A phenylalanine on a strand of the target, a DUF6884 domain-containing protein from Flavobacteriales, sits at the center of this site, and the starting nanobody approaches it with both CDR2 and CDR3. All effects on binding here are predictions, obtained by evaluating computer-built interfaces rather than by measurement.

Target: MLAYCTYCSAKKTHSEELLPAIDLYKSERITAVFNLAKTECRRFLILSGKLGVIEPYQKIDYYDHLLKPSEVDGHAELVASQLKEKKISQLVFFMNSITHDKNIKPYADCIIKAAAKSQISIEFRDAPFSD

Starting nanobody: QVQLQESGGGLVQAGGSLRLSCAASGRTSSIKSVGWFRQAPGKEREFVATIILRFDIPYYTDSVKGRFTISRDNAKNTVYLQMNSLKPDDTAVYYCAAVLGGNGLRERPEYYDYWGQGTQVTVSS

Co-folded model of the target and the binder:
């Protein structure tokens, strides 16, 4: 199964209740990739710095965590197991250039390492917006 | 058409460093990735590293991770391979190559559309 994927956002909705991931992250980029995935009948996943890959309607708590380079190896192990459980065989990862925002690099490194561990092919596409 | 020219090879002692350059000319805007491969005598050409230019995504074979760094200079249409902590097993002819089709990670030589002539790297003990 092919999935479209993009990384989470720092800007989030504050709530005492669990929110669907798509409602928690305040990002035009994430919304646009989600809508594109729906239009093209593709699965959509969000790469969280804390939770691994999550589904758009998965209810999650507010959190404030930027994935650090030192965490990438462990996070990639989690993501690899999640991708296998979800039966994902191909990924298209939507991102902005790492040169423009260095905070993207751990997320890119994570998804690349996870794809390699799971023997999943990965392609990269321009995200329609930046945060 | 795309032309690639490697430079920066040579003889270096184990533990030393070299920086290889891959200068691209022609229709360089068509290039999606630049990779480095190497071939030791009697062996098949093997993948070393690649960079997806649009996103600045580097990817390395396991044996060079932490020692080699791939980078680029857009103004000069040049991709670099910084090789640190060199070992005798790194001795090979190094080739740069370009992918014009898509922004996937490509480790297999069959995906590369244009190739340089190669530059010799020799690591002595």
């Amino acid at each position: 199964m092919l999935a479209y994927c993009t990384y989470c956002s720092a800007k989030k909705t504050h709530s005492e209740e669990l929110l669907p991931a798509i409602d928690l992250y305040k990002s035009e980029r994430i919304t646009a990739v989600f809508n594109l995935a729906k239009t093209e009948c593709r699965r959509f996943l969000i790469l969280s710095g804390k939770l691994g890959v999550i589904e758009p309607y998965q209810k999650i708590d507010y959190y404030d965590h930027l994935l650090k380079p030192s965490e990438v190896d462990g996070h990639a192990e989690l993501v690899a197991s999640q991708l296998k459980e979800k039966k994902i065989s191909q990924l298209v990862f939507f991102m902005n250039s790492i040169t423009h925002d260095k905070n993207i690099k751990p997320y890119a490194d994570c998804i690349i390492k996870a794809a390699a561990k799971s023997q999943i092919s990965i392609e990269f596409r321009d995200a329609p917006f930046s945060d | 058409q795309v032309q690639l020219q490697e430079s920066g090879g040579g003889l270096v002692q184990a533990g030393g460093s070299l920086r290889l350059s891959c200068a691209a000319s022609g229709r360089t805007s068509s290039i999606k990735s630049v990779g480095w491969f190497r071939q030791a005598p009697g062996k098949e050409r093997e993948f070393v590293a690649t960079i997806i230019l649009r996103f600045d995504i580097p990817y390395y074979t396991d044996s060079v991770k932490g020692r080699f760094t791939i980078s680029r200079d857009n103004a000069k249409n040049t991709v670099y391979l910084q090789m640190n902590s060199l070992k005798p097993d790194d001795t090979a002819v190094y080739y740069c190559a370009a992918v014009l089709g898509g922004n996937g990670l490509r480790e297999r030589p069959e995906y590369y559309d244009y190739w340089g002539q190669g530059t010799q790297v020799t690591v002595s003990s």

That phenylalanine, target F124, meets binder I52, F55, I57, N103 and L105. On either side, target E123 and D126 form salt bridges with binder R106 and R54, respectively. Each round changes the incumbent, meaning the best design so far.

## Round 1: D56G+P58T

In CDR2, D56 hydrogen-bonds to target S97 and T99, while P58 has no persistent contact. Predicted binding is improved, and both changes carry forward. G56 only grazes target I98, T58 finds no regular partner, and binder L105 loses its contact with target F124. The aspartate's hydrogen bonds appear dispensable. A more flexible loop may settle better, though either change could be responsible.

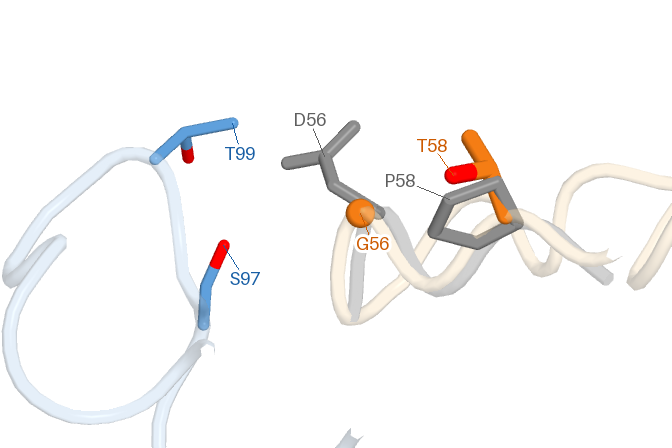
D56G+P58T near target S97 and T99, with old side chains in gray, new ones in orange and target residues in blue. These views use one predicted model apiece and draw its polar contacts as dashes; only those that persist from model to model count as bonds in the text.

## Round 2: F55Y+E107L

F55 in CDR2 lies against target M95, F124, R125 and D126 and shares a backbone hydrogen bond with target I98. E107 in CDR3 has no lasting contact. Predicted affinity rises sharply, making this the incumbent.

Y55 keeps the ring contacts and, although the backbone bond goes, adds hydrogen bonds to the side chain and backbone of target D126. Binder I57 also gains target A108 and I112, and binder Y59 gains target A116. Since L107 stays unengaged, the new hydroxyl is the likelier cause, but the changes are not tested separately.

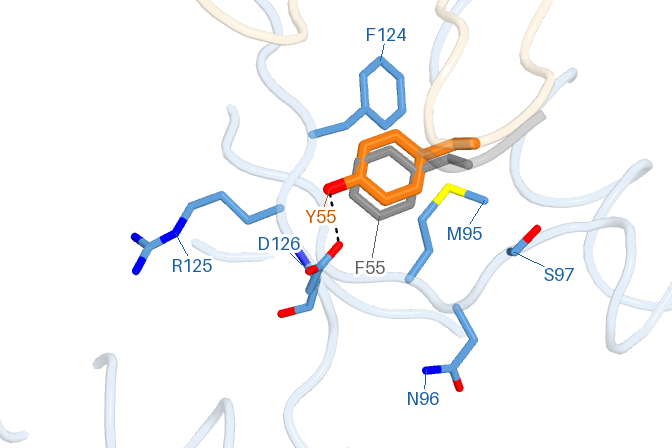
F55Y among target M95, N96, S97, F124, R125 and D126.

## Round 3: Y59F+L105D

Y59 in CDR2 and L105 in CDR3 both rest on the target helix at I112 and A116, and L105 makes a backbone hydrogen bond with target I122. The pair is strongly disfavored by the calculation, which finds no reliable placement for the variant. Putting a carboxylate against a hydrophobic patch is probably costly, though losing the tyrosine hydroxyl may also matter.

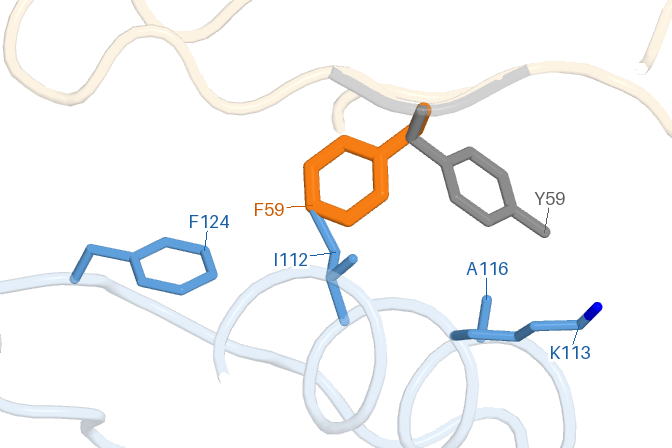
Y59F laid onto the earlier pose, beside target I112, K113, A116 and F124.

## Round 4: N103D+L105F

N103 in CDR3 leans on target F124 and pairs with its backbone, while binder L105 covers target I112 and A116. Predicted binding is greatly reduced. The pose is too uncertain to read contacts from, but a charge beside the target's aromatic ring, or extra bulk against its helix, could disturb the backbone pairing.

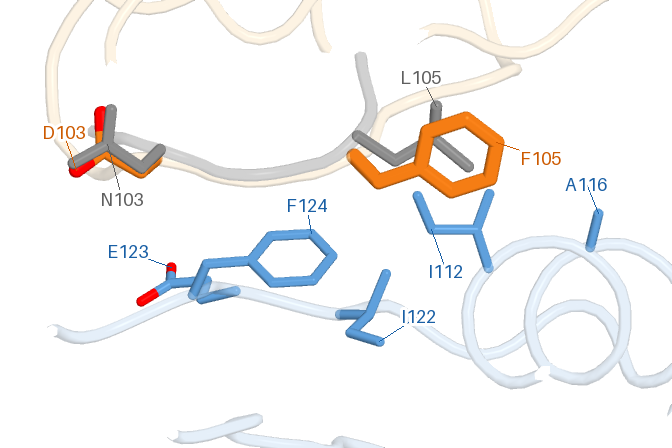
N103D+L105F with target I112, A116, I122, E123 and F124.

## Round 5: R54S+G102R

R54 in CDR2 forms the salt bridge to target D126, and G102 in CDR3 just brushes target E123. Predicted affinity falls steeply. S54 has no consistent partner, and R102 remains marginal to E123. Binder Y55 loses its packing against target D126, although binder Y59 gains target K113. An arginine added elsewhere apparently cannot replace a well-placed salt bridge, and it may carry its own cost.

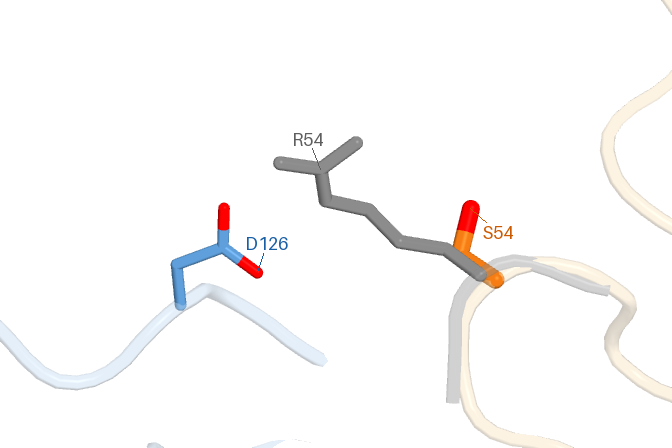
R54S beside target D126.

## Round 6: N103D+L105K

Binder N103 again starts against target F124, and binder L105 against target I112 and A116. This combination is predicted to be highly deleterious, and no trustworthy pose emerges. Lysine's charge seems ill suited to the nonpolar patch. However, N103D is shared with round 4 and could account for both results.

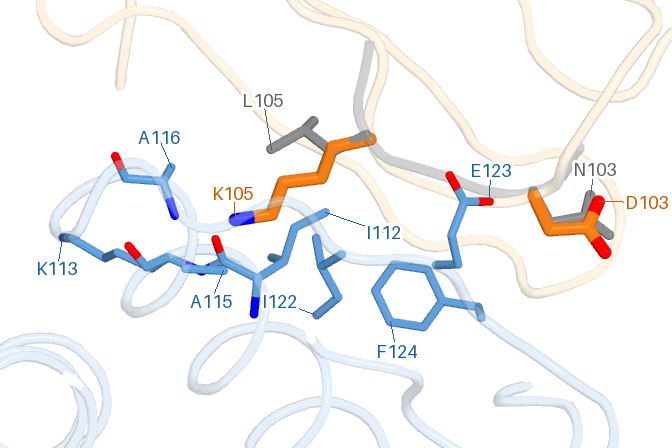
N103D+L105K laid onto the earlier pose, with target residues including I112, A116, I122 and F124.

## Round 7: Y55W+Y59G

Binder Y55 sits against target M95, F124 and R125 and hydrogen-bonds to target D126, while binder Y59 covers target I112 and A116. The calculation heavily disfavors the changes and leaves the binding geometry unresolved. Tryptophan is larger and lacks the hydroxyl, and glycine strips a whole side chain from the helix contact, so either could be damaging.

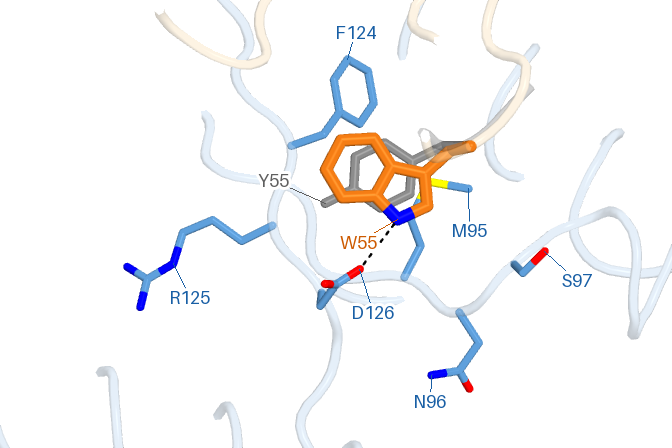
Y55W with target M95, N96, S97, F124, R125 and D126.

## Round 8: Y59L+G104D

Binder Y59 contacts target I112 and A116, and G104 in CDR3 hydrogen-bonds through its backbone to target E123. Predicted affinity falls a long way, with no dependable model of the complex. An aspartate could repel E123 or strain a backbone shape that suits glycine, and leucine may not span the helix as tyrosine does.

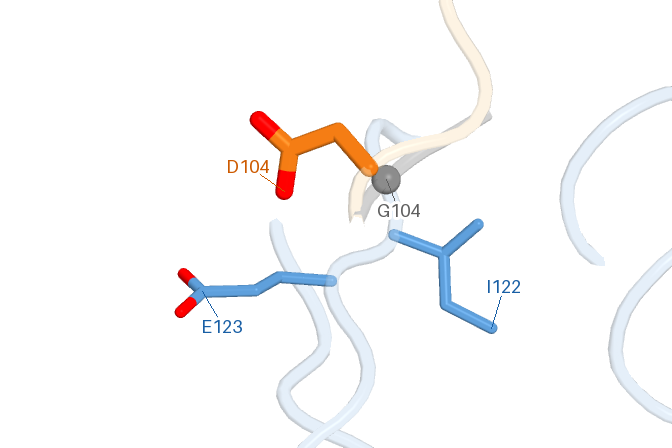
G104D next to target I122 and E123.

## Round 9: I57W+G102R

I57 in CDR2 nestles among target M95, A108, I112 and F124, whereas binder G102 only skims target E123. Predicted binding is much reduced, and the nanobody cannot be placed with confidence. Tryptophan plausibly overfills this hydrophobic space. G102R also appears in round 5, though, so it may share the blame.

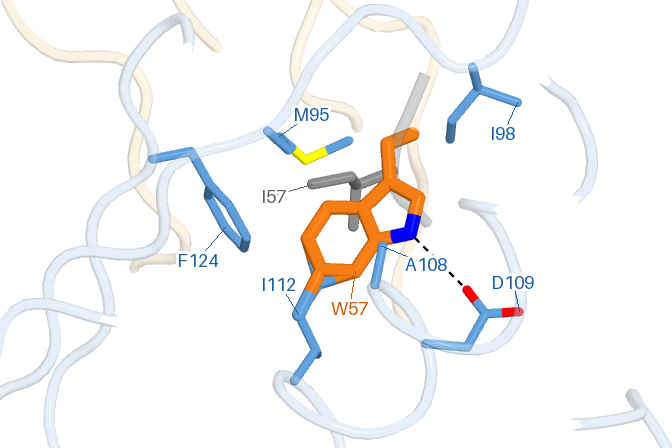
I57W amid target M95, I98, A108, D109, I112 and F124.

## Round 10: Y55A

Binder Y55 lays its ring along target M95, F124, R125 and D126 and hydrogen-bonds to the last of these. Alanine is predicted to be severely deleterious, and it yields no convincing pose. This single change shows how much the modelled interface depends on the tyrosine, presumably because it supplies broad packing and polar contacts together.

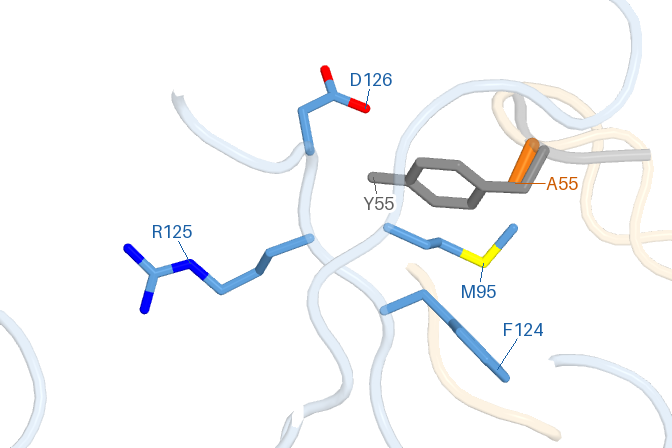
Y55A facing target M95, F124, R125 and D126.

## Round 11: I52V

I52 in CDR2 rests against target F124. With valine, predicted affinity falls, so isoleucine stays. V52 still reaches F124, but binder I57 loses its contact with target A108. The extra carbon of isoleucine may fill out the hydrophobic cluster and help position the loop.

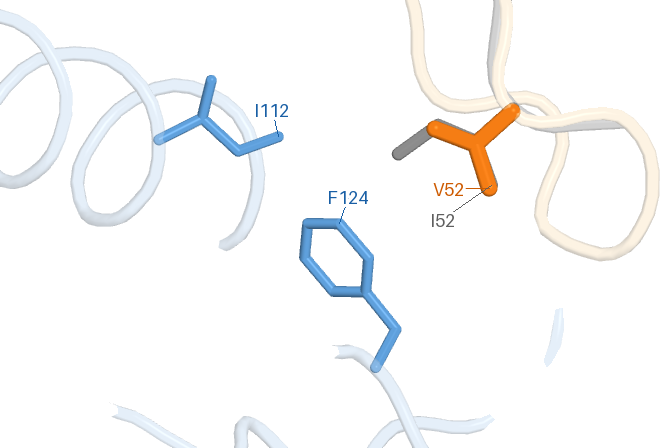
I52V near target I112 and F124.

## Round 12: I57V

Binder I57 touches target M95, A108, I112 and F124. The change is favored by the calculation and joins the incumbent. V57 gives up A108 but holds the others. Meanwhile, binder Y55 gains target N96 and recovers its backbone bond with target I98, and binder Y59 reaches target K113.

A smaller branched side chain may let CDR2 seat more closely. The same trim has opposite predicted effects at binder positions 52 and 57, so local fit seems to matter more than hydrophobic bulk.

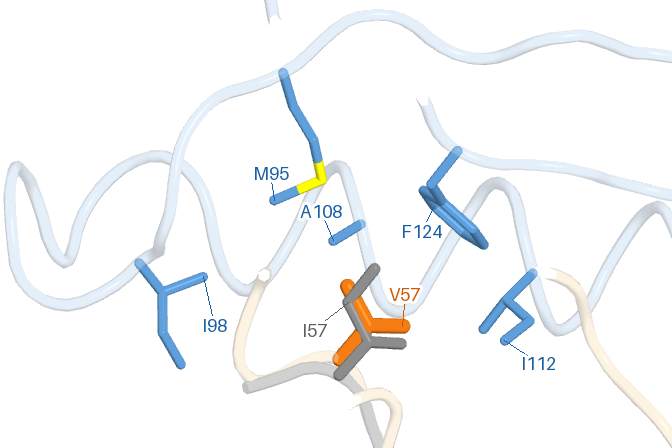
I57V among target M95, I98, A108, I112 and F124.

## Round 13: T58I

Binder T58 now makes glancing contact with target K105, D109 and I112. Predicted binding is essentially unchanged, and the incumbent keeps threonine. I58 merely brushes target D109 and I112, probably burying too little surface for its greater hydrophobicity to pay off.

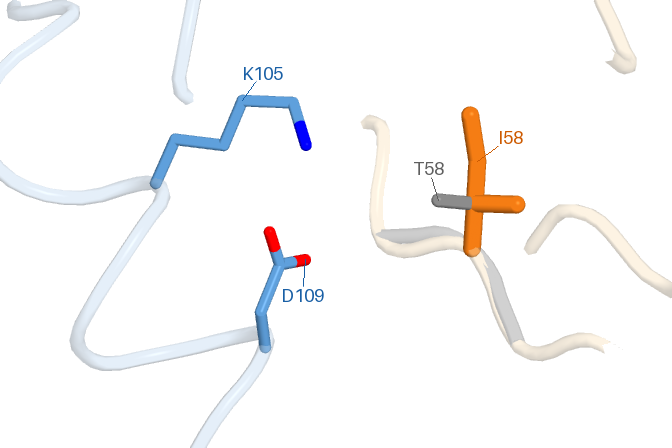
T58I alongside target K105 and D109.

## Round 14: R54D+Y55H

Both binder residues engage target D126, R54 through its salt bridge and Y55 through hydrogen bonds and part of its broad ring contact. Predicted binding is reduced. D54 only grazes target S97. H55 retains most of the packing, the backbone bond to target I98 and a hydrogen bond to D126, but bonds to the backbone of target M95 instead of that of D126. Binder N103 adds a backbone hydrogen bond to target E123.

Histidine looks like a partial substitute for tyrosine, and the charge reversal near D126 is a plausible cost, although neither effect is isolated.

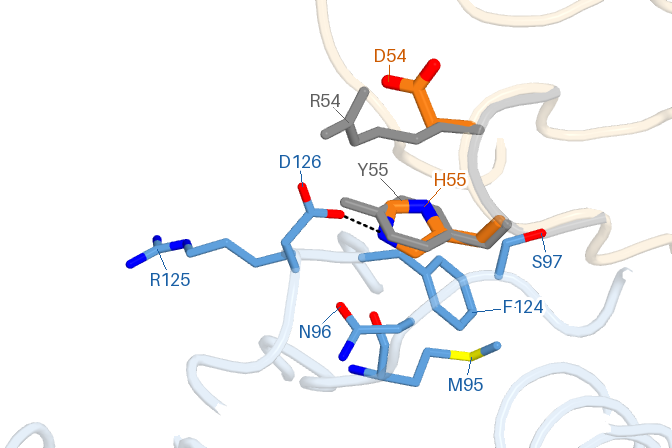
R54D+Y55H with target M95, N96, S97, F124, R125 and D126.

## Round 15: T58V+R106Y

Binder T58 skirts target K105, D109 and I112, and R106 in CDR3 forms the salt bridge with target E123. Predicted affinity falls sharply. V58 has only slight contact with I112, while Y106 hydrogen-bonds to E123. Binder Y55 also loses target N96 and its backbone bond with target I98. Given that isoleucine is tolerated at binder position 58, trading the charge pair for a neutral hydrogen bond is the likelier problem.

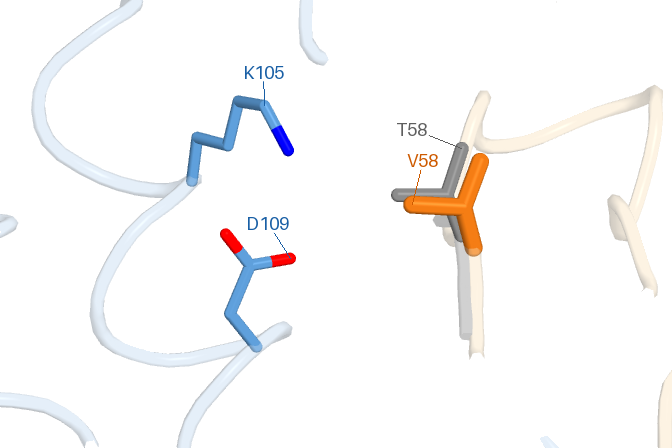
T58V close to target K105 and D109.

## Round 16: R106N

Binder R106, the salt-bridge partner of target E123, is changed on its own. Asparagine is predicted to be deleterious. N106 makes no sustained contact, and binder G104 loses its backbone hydrogen bond to E123. Arginine's length and charge appear to help hold this stretch of CDR3 against the strand.

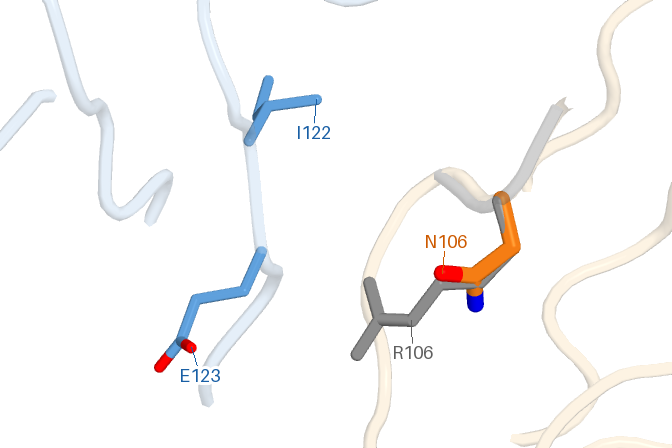
R106N by target I122 and E123.

## Round 17: G56S+Y59I

Binder G56 lightly touches target I98, and binder Y59 spans target I112, K113 and A116. The calculation strongly disfavors this pair. S56 makes only faint contact with target S97, I98 and T99, and I59 retains just I112. Binder V57 loses target I112 and F124, and binder Y55 loses target N96. The shorter reach at position 59, reduced flexibility at 56, or both may unseat CDR2.

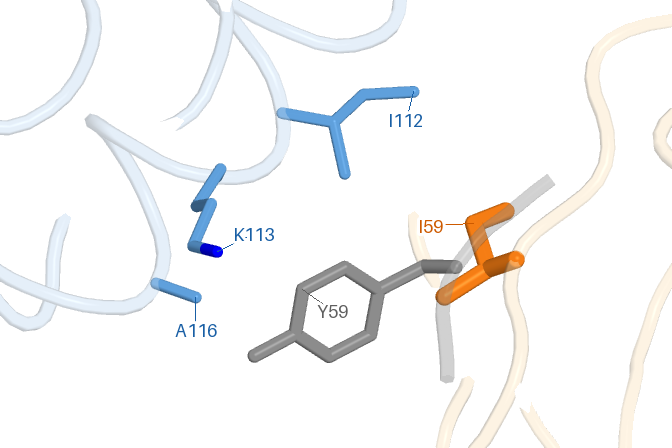
Y59I against target I112, K113 and A116.

## The resulting design

The best design overall is the incumbent from round 12, F55Y+D56G+I57V+P58T+E107L, whose predicted binding is greatly improved over the start. Its interface is modelled with confidence and includes a framework contact: binder K65 forms a salt bridge with target D73, though it also lies near the like-charged target K113.

Final nanobody: QVQLQESGGGLVQAGGSLRLSCAASGRTSSIKSVGWFRQAPGKEREFVATIILRYGVTYYTDSVKGRFTISRDNAKNTVYLQMNSLKPDDTAVYYCAAVLGGNGLRLRPEYYDYWGQGTQVTVSS

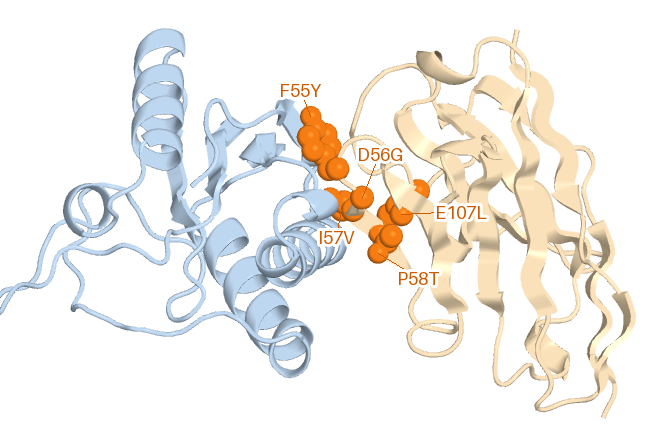
The whole final complex, with the target in pale blue, the binder in pale orange and side chains that differ from the start as orange spheres.

## What this target wants

The predictions favor closely fitted hydrophobic coverage of target M95, I112 and F124. In the binder, that means isoleucine at 52, the smaller valine at 57, and tyrosine at 55, which both packs and hydrogen-bonds to target D126. Binder Y59 and L105 cover the target helix, while the backbone of binder residues 103 to 105 bonds along the strand from target I122 to F124. Arginines at binder positions 54 and 106 complement the flanking acids, target D126 and E123. Glycine serves at binder position 56, and 58 accepts threonine or isoleucine.

Single changes argue against removing the ring at binder position 55, shortening 52, or putting a short neutral residue at 106. Paired changes argue, less conclusively, against losing the binder's R54, replacing its Y59, adding bulk at 57 or 105, or introducing charge anywhere from 102 to 105.